The target is a YhcH/YjgK/YiaL family protein from Mammaliicoccus.

Target sequence: MIIDELKNIDLYKSVIPKEIYDDIKTNLNGTTNNEIIKNFIHYKTESEKPFEQHQKYIDLHIMIEGKEFIGMVGENSYIIEKAYEEQDDFSLGKPKNKDYLITPFNENQFVIFFQGEAHKVGWTNNDESNEVEKIVYKFE

Starting nanobody, numbered sequentially along the chain: QVQLQESGGGLVQAGGSLRLSCAASGSVSSLNFLTWYRQAPGKQREWVATMLDDSQLSYASSVEGRFTLSRDNAKNTVYLQMNSLKPEDTAVYYCNLFYDLERYWGQGTQVTVSS

A model of the two together, with the target as the first chain:
């Protein structure tokens, strides 16, 4: 997992596909090359969220508005409860114990979740519920 | 330097329609990632709809099926067509553009829906 301020995105050019990096820098100019998977996402944060895991795609999230907490756990400390669904590229599960990574994810930050990294997002972690707006890129 | 100007607000009876416009000017080459918000007196600003691009339009559940985004690139303008208006749609409507890693706001246009 990588998390940093969006203003520092230039430090990560070697990790981010050029087309996605260019789209971030060129005002989210969209699908002109037809190679970019990106989605606008809006939701309200919740007190309970499941952990999910991806096998195909790396996810890059940009927080546009709001705040949430992220939980992250490595594959060796993760128990699958709902089997992988290839159509939607996810499985659901739980960490083996309560000692997993927790970090706030704030406005003007980005986070990258690599394949196999089990994570939860949209989580209040005992804060008040709030509205979140994100852009999510997916790449292999 | 991006400038946004909303227009098309007004007073309308419940069940009526309005079309809001958000005209962009200045150093702007794209209207991708344009969002409409609304704010009623004493309430927090509420997300209404986002045009990420021509193929990715998103709507709040409270307006889906009633509100429609469109744009005219020749006029550098995004439209919000609001149909079947309800009193709870009464608010100041703001457009916002995420451009060059910054957010730009218009000054808002008042929409009032009488019962």
């Amino acid at each position: 997992m990588i998390i940093d301020e969006l203003k520092n995105i230039d430090l990560y050019k070697s990790v981010i596909p050029k087309e996605i990096y260019d789209d971030i820098k060129t005002n989210l100019n969209g699908t002109t090359n037809n190679e970019i998977i990106k989605n606008f996402i809006h939701y309200k944060t919740e007190s309970e969220k499941p952990f999910e895991q991806h096998q195909k795609y790396i996810d890059l999230h940009i927080m546009i508005e709001g705040k949430e907490f992220i939980g992250m756990v490595g594959e060796n400390s993760y128990i699958i409860e709902k089997a992988y669904e290839e159509q939607d590229d996810f499985s659901l599960g739980k960490p083996k114990n309560k000692d997993y990574l927790i970090t706030p994810f704030n406005e003007n930050q980005f986070v990258i979740f690599f394949q196999g990294e089990a994570h939860k997002v949209g989580w209040t972690n005992n804060d008040e519920s709030n509205e979140v707006e994100k852009i999510v890129y997916k790449f292999e | 330097q991006v400038q946004l100007q909303e227009s098309g607000g007004g007073l309308v009876q419940a069940g009526g329609s309005l079309r809001l416009s958000c005209a962009a000017s200045g150093s702007v080459s794209s209207l991708n990632f344009l969002t409409w918000y609304r704010q009623a007196p004493g309430k927090q600003r509420e997300w209404v709809a986002t045009m990420l691009d021509d193929s990715q339009l998103s709507y709040a559940s409270s307006v889906e099926g009633r509100f429609t985004l469109s744009r005219d690139n020749a006029k550098n303008t995004v439209y919000l067509q609001m149909n079947s208006l309800k009193p709870e749609d009464t608010a100041v409507y703001y457009c916002n553009l995420f451009y060059d890693l910054e957010r730009y706001w218009g000054q808002g246009t008042q929409v009032t829906v009488s019962s």

Every structure and binding outcome here is a computational prediction, not a measurement.

N32L with F98N is evaluated for its effect on binding, and the predicted call is neutral. In CDR1, leucine rests against target N29 as asparagine did. In CDR3, position 98 gives up packing on target I64 and gains a backbone hydrogen bond to target N27, possibly an even trade. The starting nanobody remains the working design.

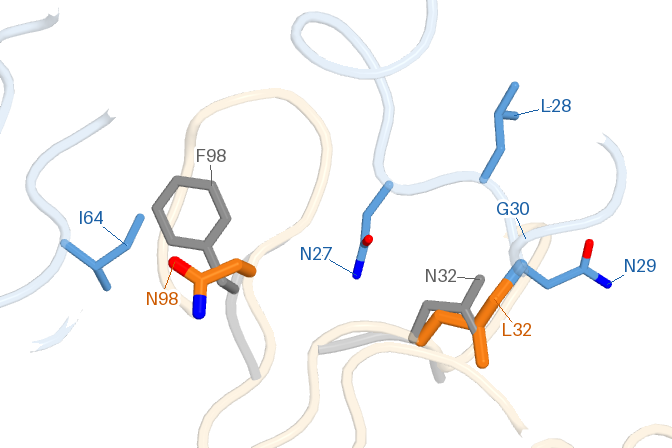
N32L and F98N near target N27, N29 and I64, with old side chains gray, new ones orange and target residues blue. Here and below, any dashes link polar atoms that lie close in one sampled model; the text counts only contacts that most of the models share.

The mutant carrying T50P and L101Y is classed as strongly affinity-reducing in the model. Originally, T50 in CDR2 lies against target F40, and L101 in CDR3 against target L6 and I24. The mutant has no reliable placement. Proline may distort the backbone or tyrosine may crowd its neighbors, but their effects cannot be separated.

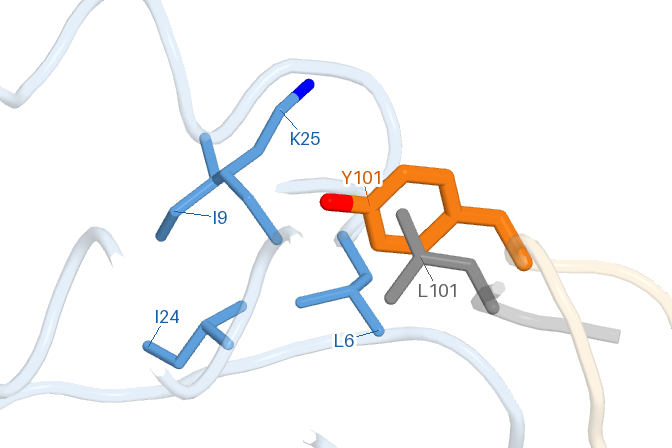
L101Y beside target L6, I9, I24 and K25.

When S58R and F98W are applied, binding should persist essentially unchanged. Arginine in CDR2 keeps serine's contact with target F40, while tryptophan retains target I64 and reaches L6. Binder Q56 adds a hydrogen bond to the target's F40 backbone. These additions bring no net gain, and the pair is not kept.

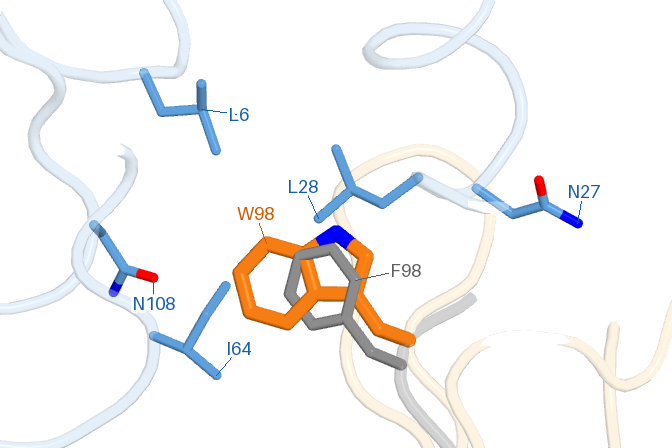
F98W with target L6, N27, L28 and I64.

S29T is evaluated next, and the predicted call is neutral. Neither serine nor threonine at this CDR1 position touches the target consistently, so the extra methyl group probably has little to act on. The working design stands.

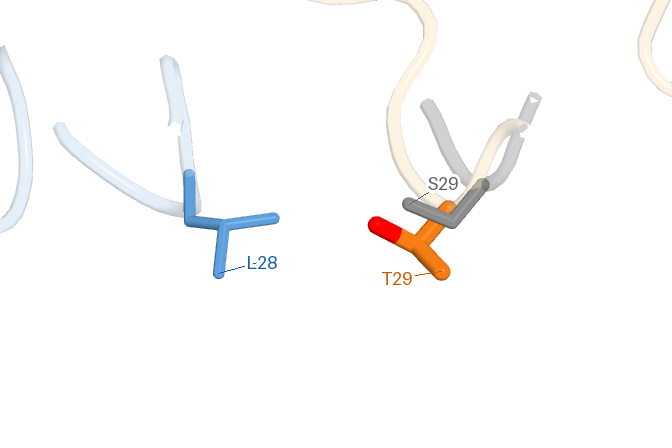
S29T near target L28.

Mutant F98Q is predicted to be strongly affinity-reducing. A flexible amide replaces the ring that lay on target I64, and no dependable binding arrangement emerges. Lost hydrophobic contact may contribute, but it is an incomplete explanation, since asparagine was tolerated here alongside N32L.

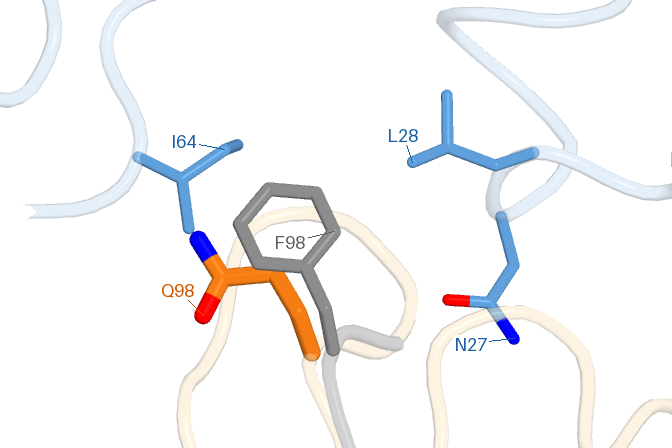
F98Q laid onto the earlier design's pose, near target N27, L28 and I64.

When S58R is applied alone, binding should weaken. Both side chains touch target F40, so the contacts do not explain the decline. A long, charged residue may be costly to accommodate where a small one suffices.

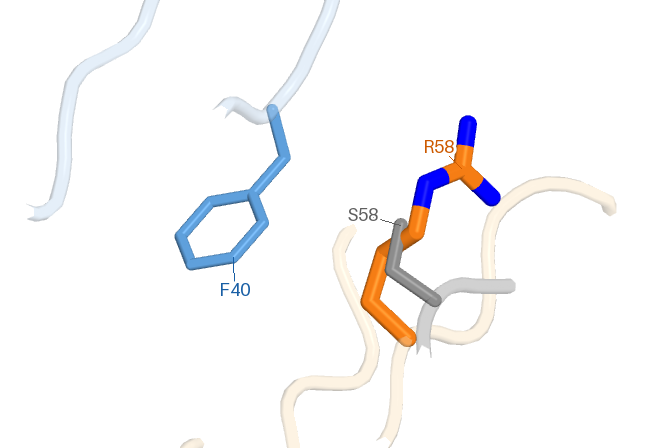
S58R beside target F40.

For F98W alone, the predicted call is favorable. Phenylalanine lay against target I64, whereas tryptophan spans L6, N27 and I64 and hydrogen-bonds to N27 through its own backbone. The broader ring plausibly covers this largely nonpolar patch better, a benefit that S58R may have masked earlier. F98W enters the working design.

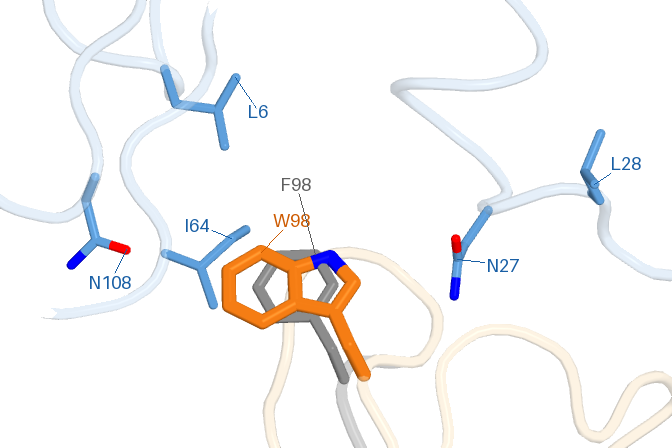
F98W among target L6, N27, L28, I64 and N108.

Mutant L52N is classed as strongly affinity-reducing in the model. This CDR2 leucine sits against the target strand bearing K38, N39 and F40, and with asparagine the complex cannot be placed reliably. The residues are similar in size, which suggests that leucine's nonpolar surface matters.

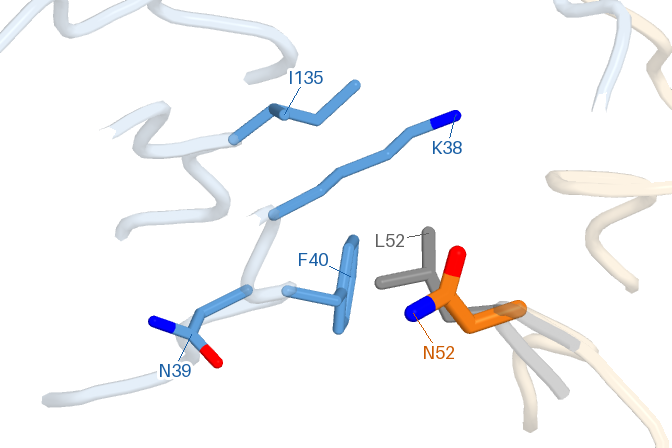
L52N against target K38, N39, F40 and I135.

When L52D and D100F are applied, binding should weaken sharply. L52 lay along target K38 to F40, while D100 in CDR3 only grazed target K25 and N27. No credible complex results. A charge at position 52 could be enough, given the asparagine result, though D100F may contribute.

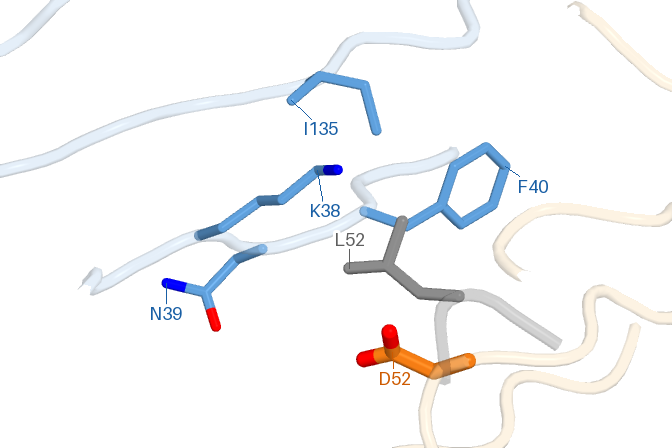
L52D laid onto the earlier design's pose, beside target K38, N39, F40 and I135.

F33W with L52F draws a strongly unfavorable prediction. F33 in CDR1 nestles against target F40, I64 and I135, and L52 also meets F40. Enlarging both leaves the binding arrangement uncertain, perhaps through crowding, and neither edit can be blamed individually.

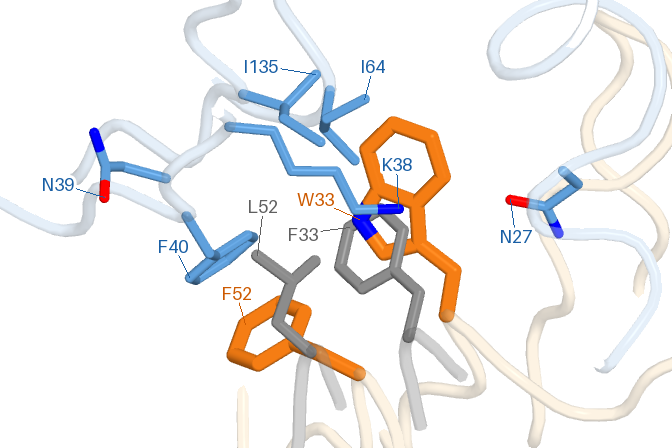
F33W and L52F around target K38, N39, F40, I64 and I135.

The mutant carrying S29T and R103K is predicted to be affinity-enhancing. In CDR3, arginine formed a salt bridge with target E65. Lysine keeps it, adds another with target E107, and both rests on target I64 and hydrogen-bonds to its backbone. Binder position 29 loses a hydrogen bond to target N29, while binder Q56 gains one to the target's F40 backbone. Because S29T was neutral earlier, lysine's fit among the acidic residues is the likelier cause. Both edits join the working design.

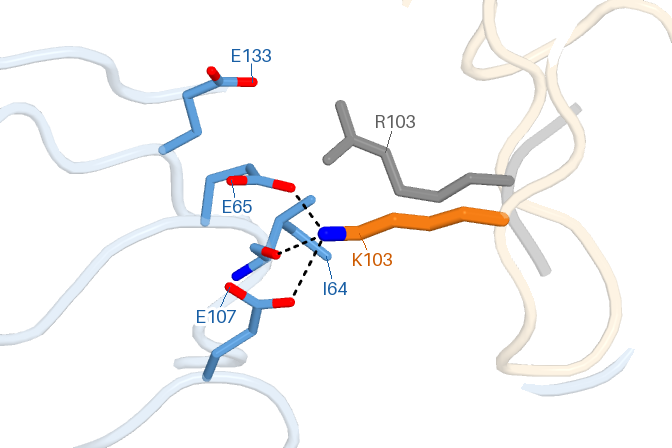
R103K with target I64, E65, E107 and E133.

When S30R and L52I are applied, binding should weaken greatly. S30 in CDR1 brushed target N27 and N29, and arginine finds no stable partner. Isoleucine retains target F40 but loses K38 and N39. Hydrogen bonds from binder Q56 to the target's K38 and F40 backbone vanish, as does that between binder D100 and target K25. Branching closer to the backbone may spoil the fit at 52, although S30R clouds that inference.

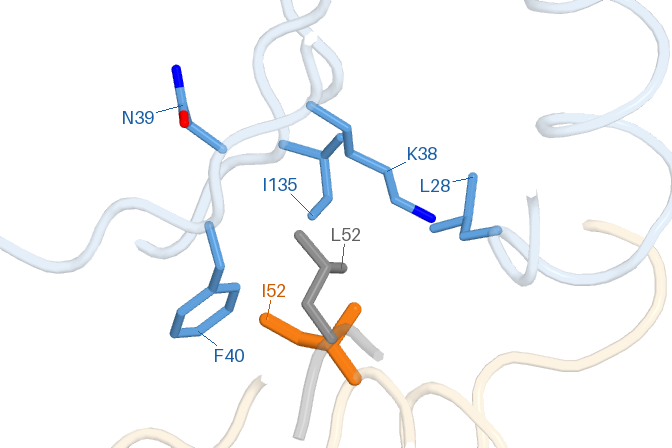
L52I near target L28, K38, N39, F40 and I135.

F33L is evaluated, and the predicted call is favorable. Leucine preserves phenylalanine's contacts with target F40, I64 and I135 and adds L28. Binder N32 and W98 also settle against target L28, and binder Y99 against N27, although W98's hydrogen bond to target N27 and the contacts of D100 and L101 with target K25 are lost. The smaller side chain seems to let the loops close around L28. F33L joins the working design.

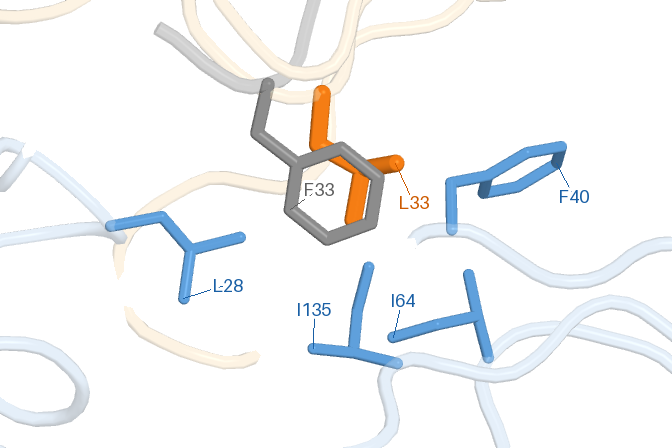
F33L among target L28, F40, I64 and I135.

Mutant L33W is classed as strongly affinity-reducing in the model. Tryptophan lies against target I135 and Y137, abandoning L28, F40 and I64. Binder N32 and W98 lose target L28 too, and gains elsewhere, such as binder L101 reaching target I24, do not compensate. The ring appears too large for the space leucine occupies.

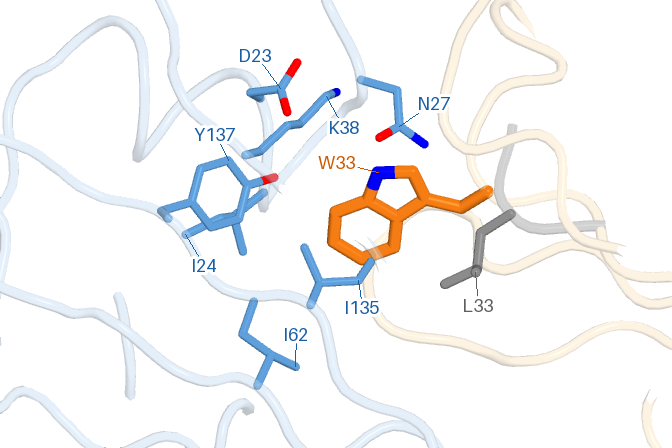
L33W with target I24, K38, I62, I135 and Y137.

When N32Y is applied, binding should weaken. Asparagine touches target L28 and hydrogen-bonds to its backbone. Tyrosine covers target L28 and N29 but forfeits that bond, and binder Q56 loses its bond to target F40. The extra surface, including binder L52 meeting target I135, apparently does not repay these losses.

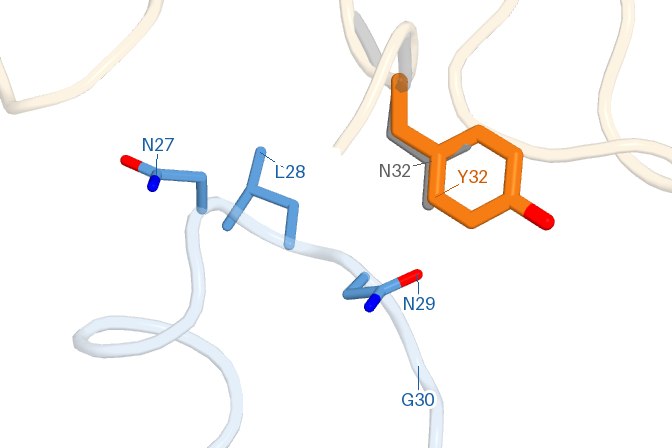
N32Y beside target N27, L28, N29 and G30.

For L52S with D53E, the predicted call is strongly unfavorable. In CDR2, D53 only skimmed target G30 to T32 and K38, whereas glutamate forms a salt bridge with K38. Serine, however, keeps only target F40 of leucine's partners. Amid wider shifts, binder L33 leaves target I135 and binder T35 gains a hydrogen bond to target E133. Losing leucine probably outweighs the new polar contacts.

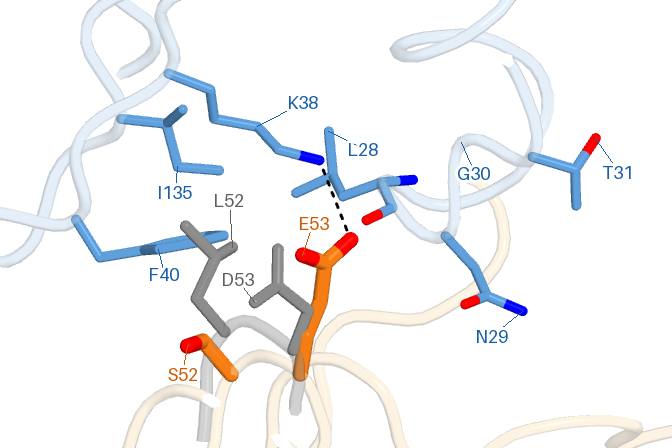
L52S and D53E near target G30, T31, K38 and F40.

Mutant T35Y is predicted to be strongly affinity-reducing. Threonine, at the end of CDR1, makes only glancing contact with target E133, yet tyrosine leaves no reliable complex. A lightly engaged position may still lack room for a ring.

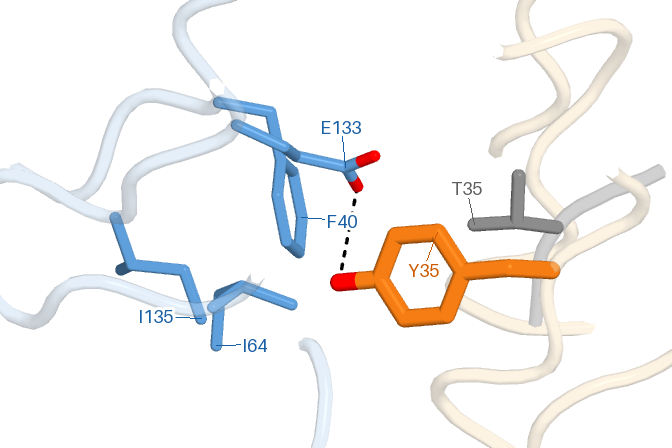
T35Y with target F40, I64, E133 and I135.

When D53Q is applied, binding should persist about unchanged. Glutamine turns a marginal contact into a hydrogen bond with target K38. Meanwhile, binder N32 switches its hydrogen bond from the backbone of target L28 to that of N27, and binder S30 loses its bond to that same N27 backbone. The changes seem to balance, and the edit is not kept.

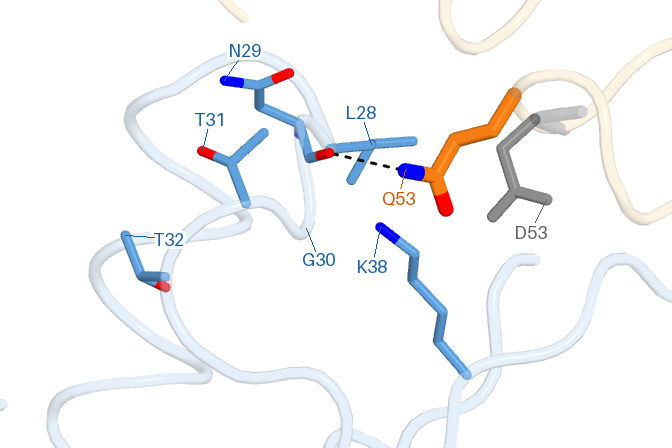
D53Q near target G30, T31, T32 and K38.

The best design overall carries S29T, F33L, F98W and R103K. It is predicted to bind far better than the starting nanobody, with a confidently modelled interface.

Final sequence: QVQLQESGGGLVQAGGSLRLSCAASGSVTSLNLLTWYRQAPGKQREWVATMLDDSQLSYASSVEGRFTLSRDNAKNTVYLQMNSLKPEDTAVYYCNLWYDLEKYWGQGTQVTVSS

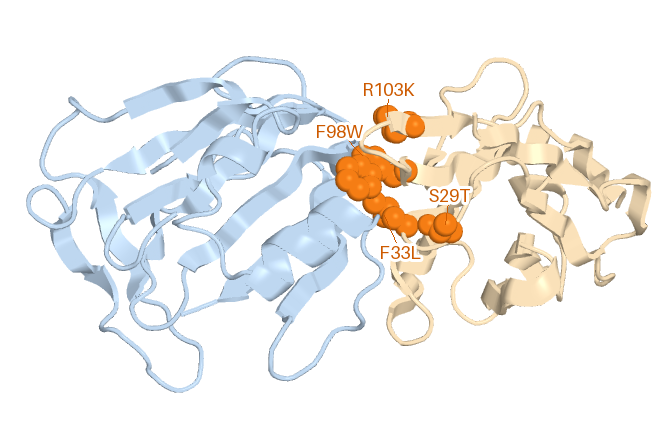
The final complex, with the target pale blue, the binder pale orange and side chains that differ from the start as orange spheres.

The predictions favor closely fitted nonpolar side chains against target L6, L28, F40, I64 and I135. In the binder, that means leucine at 33, tryptophan at 98 and leucine at 52, where every mutant carrying a replacement fares much worse. Binder W47, T50 and S58 also cover target F40, and L101 meets L6.

Around these, the models favor lysine at binder position 103 for target E65 and E107, and asparagine over tyrosine at 32 for the backbone of target L28. The final design also uses framework Y37 and R45 to engage target E133 and E65, and Q56 to hydrogen-bond to the target's K38 and F40 backbone. The predictions argue against tryptophan at 33, tyrosine at 35, arginine at 58, glutamine at 98 and polar residues at 52, and they show no net reward for reaching from position 53 toward target K38.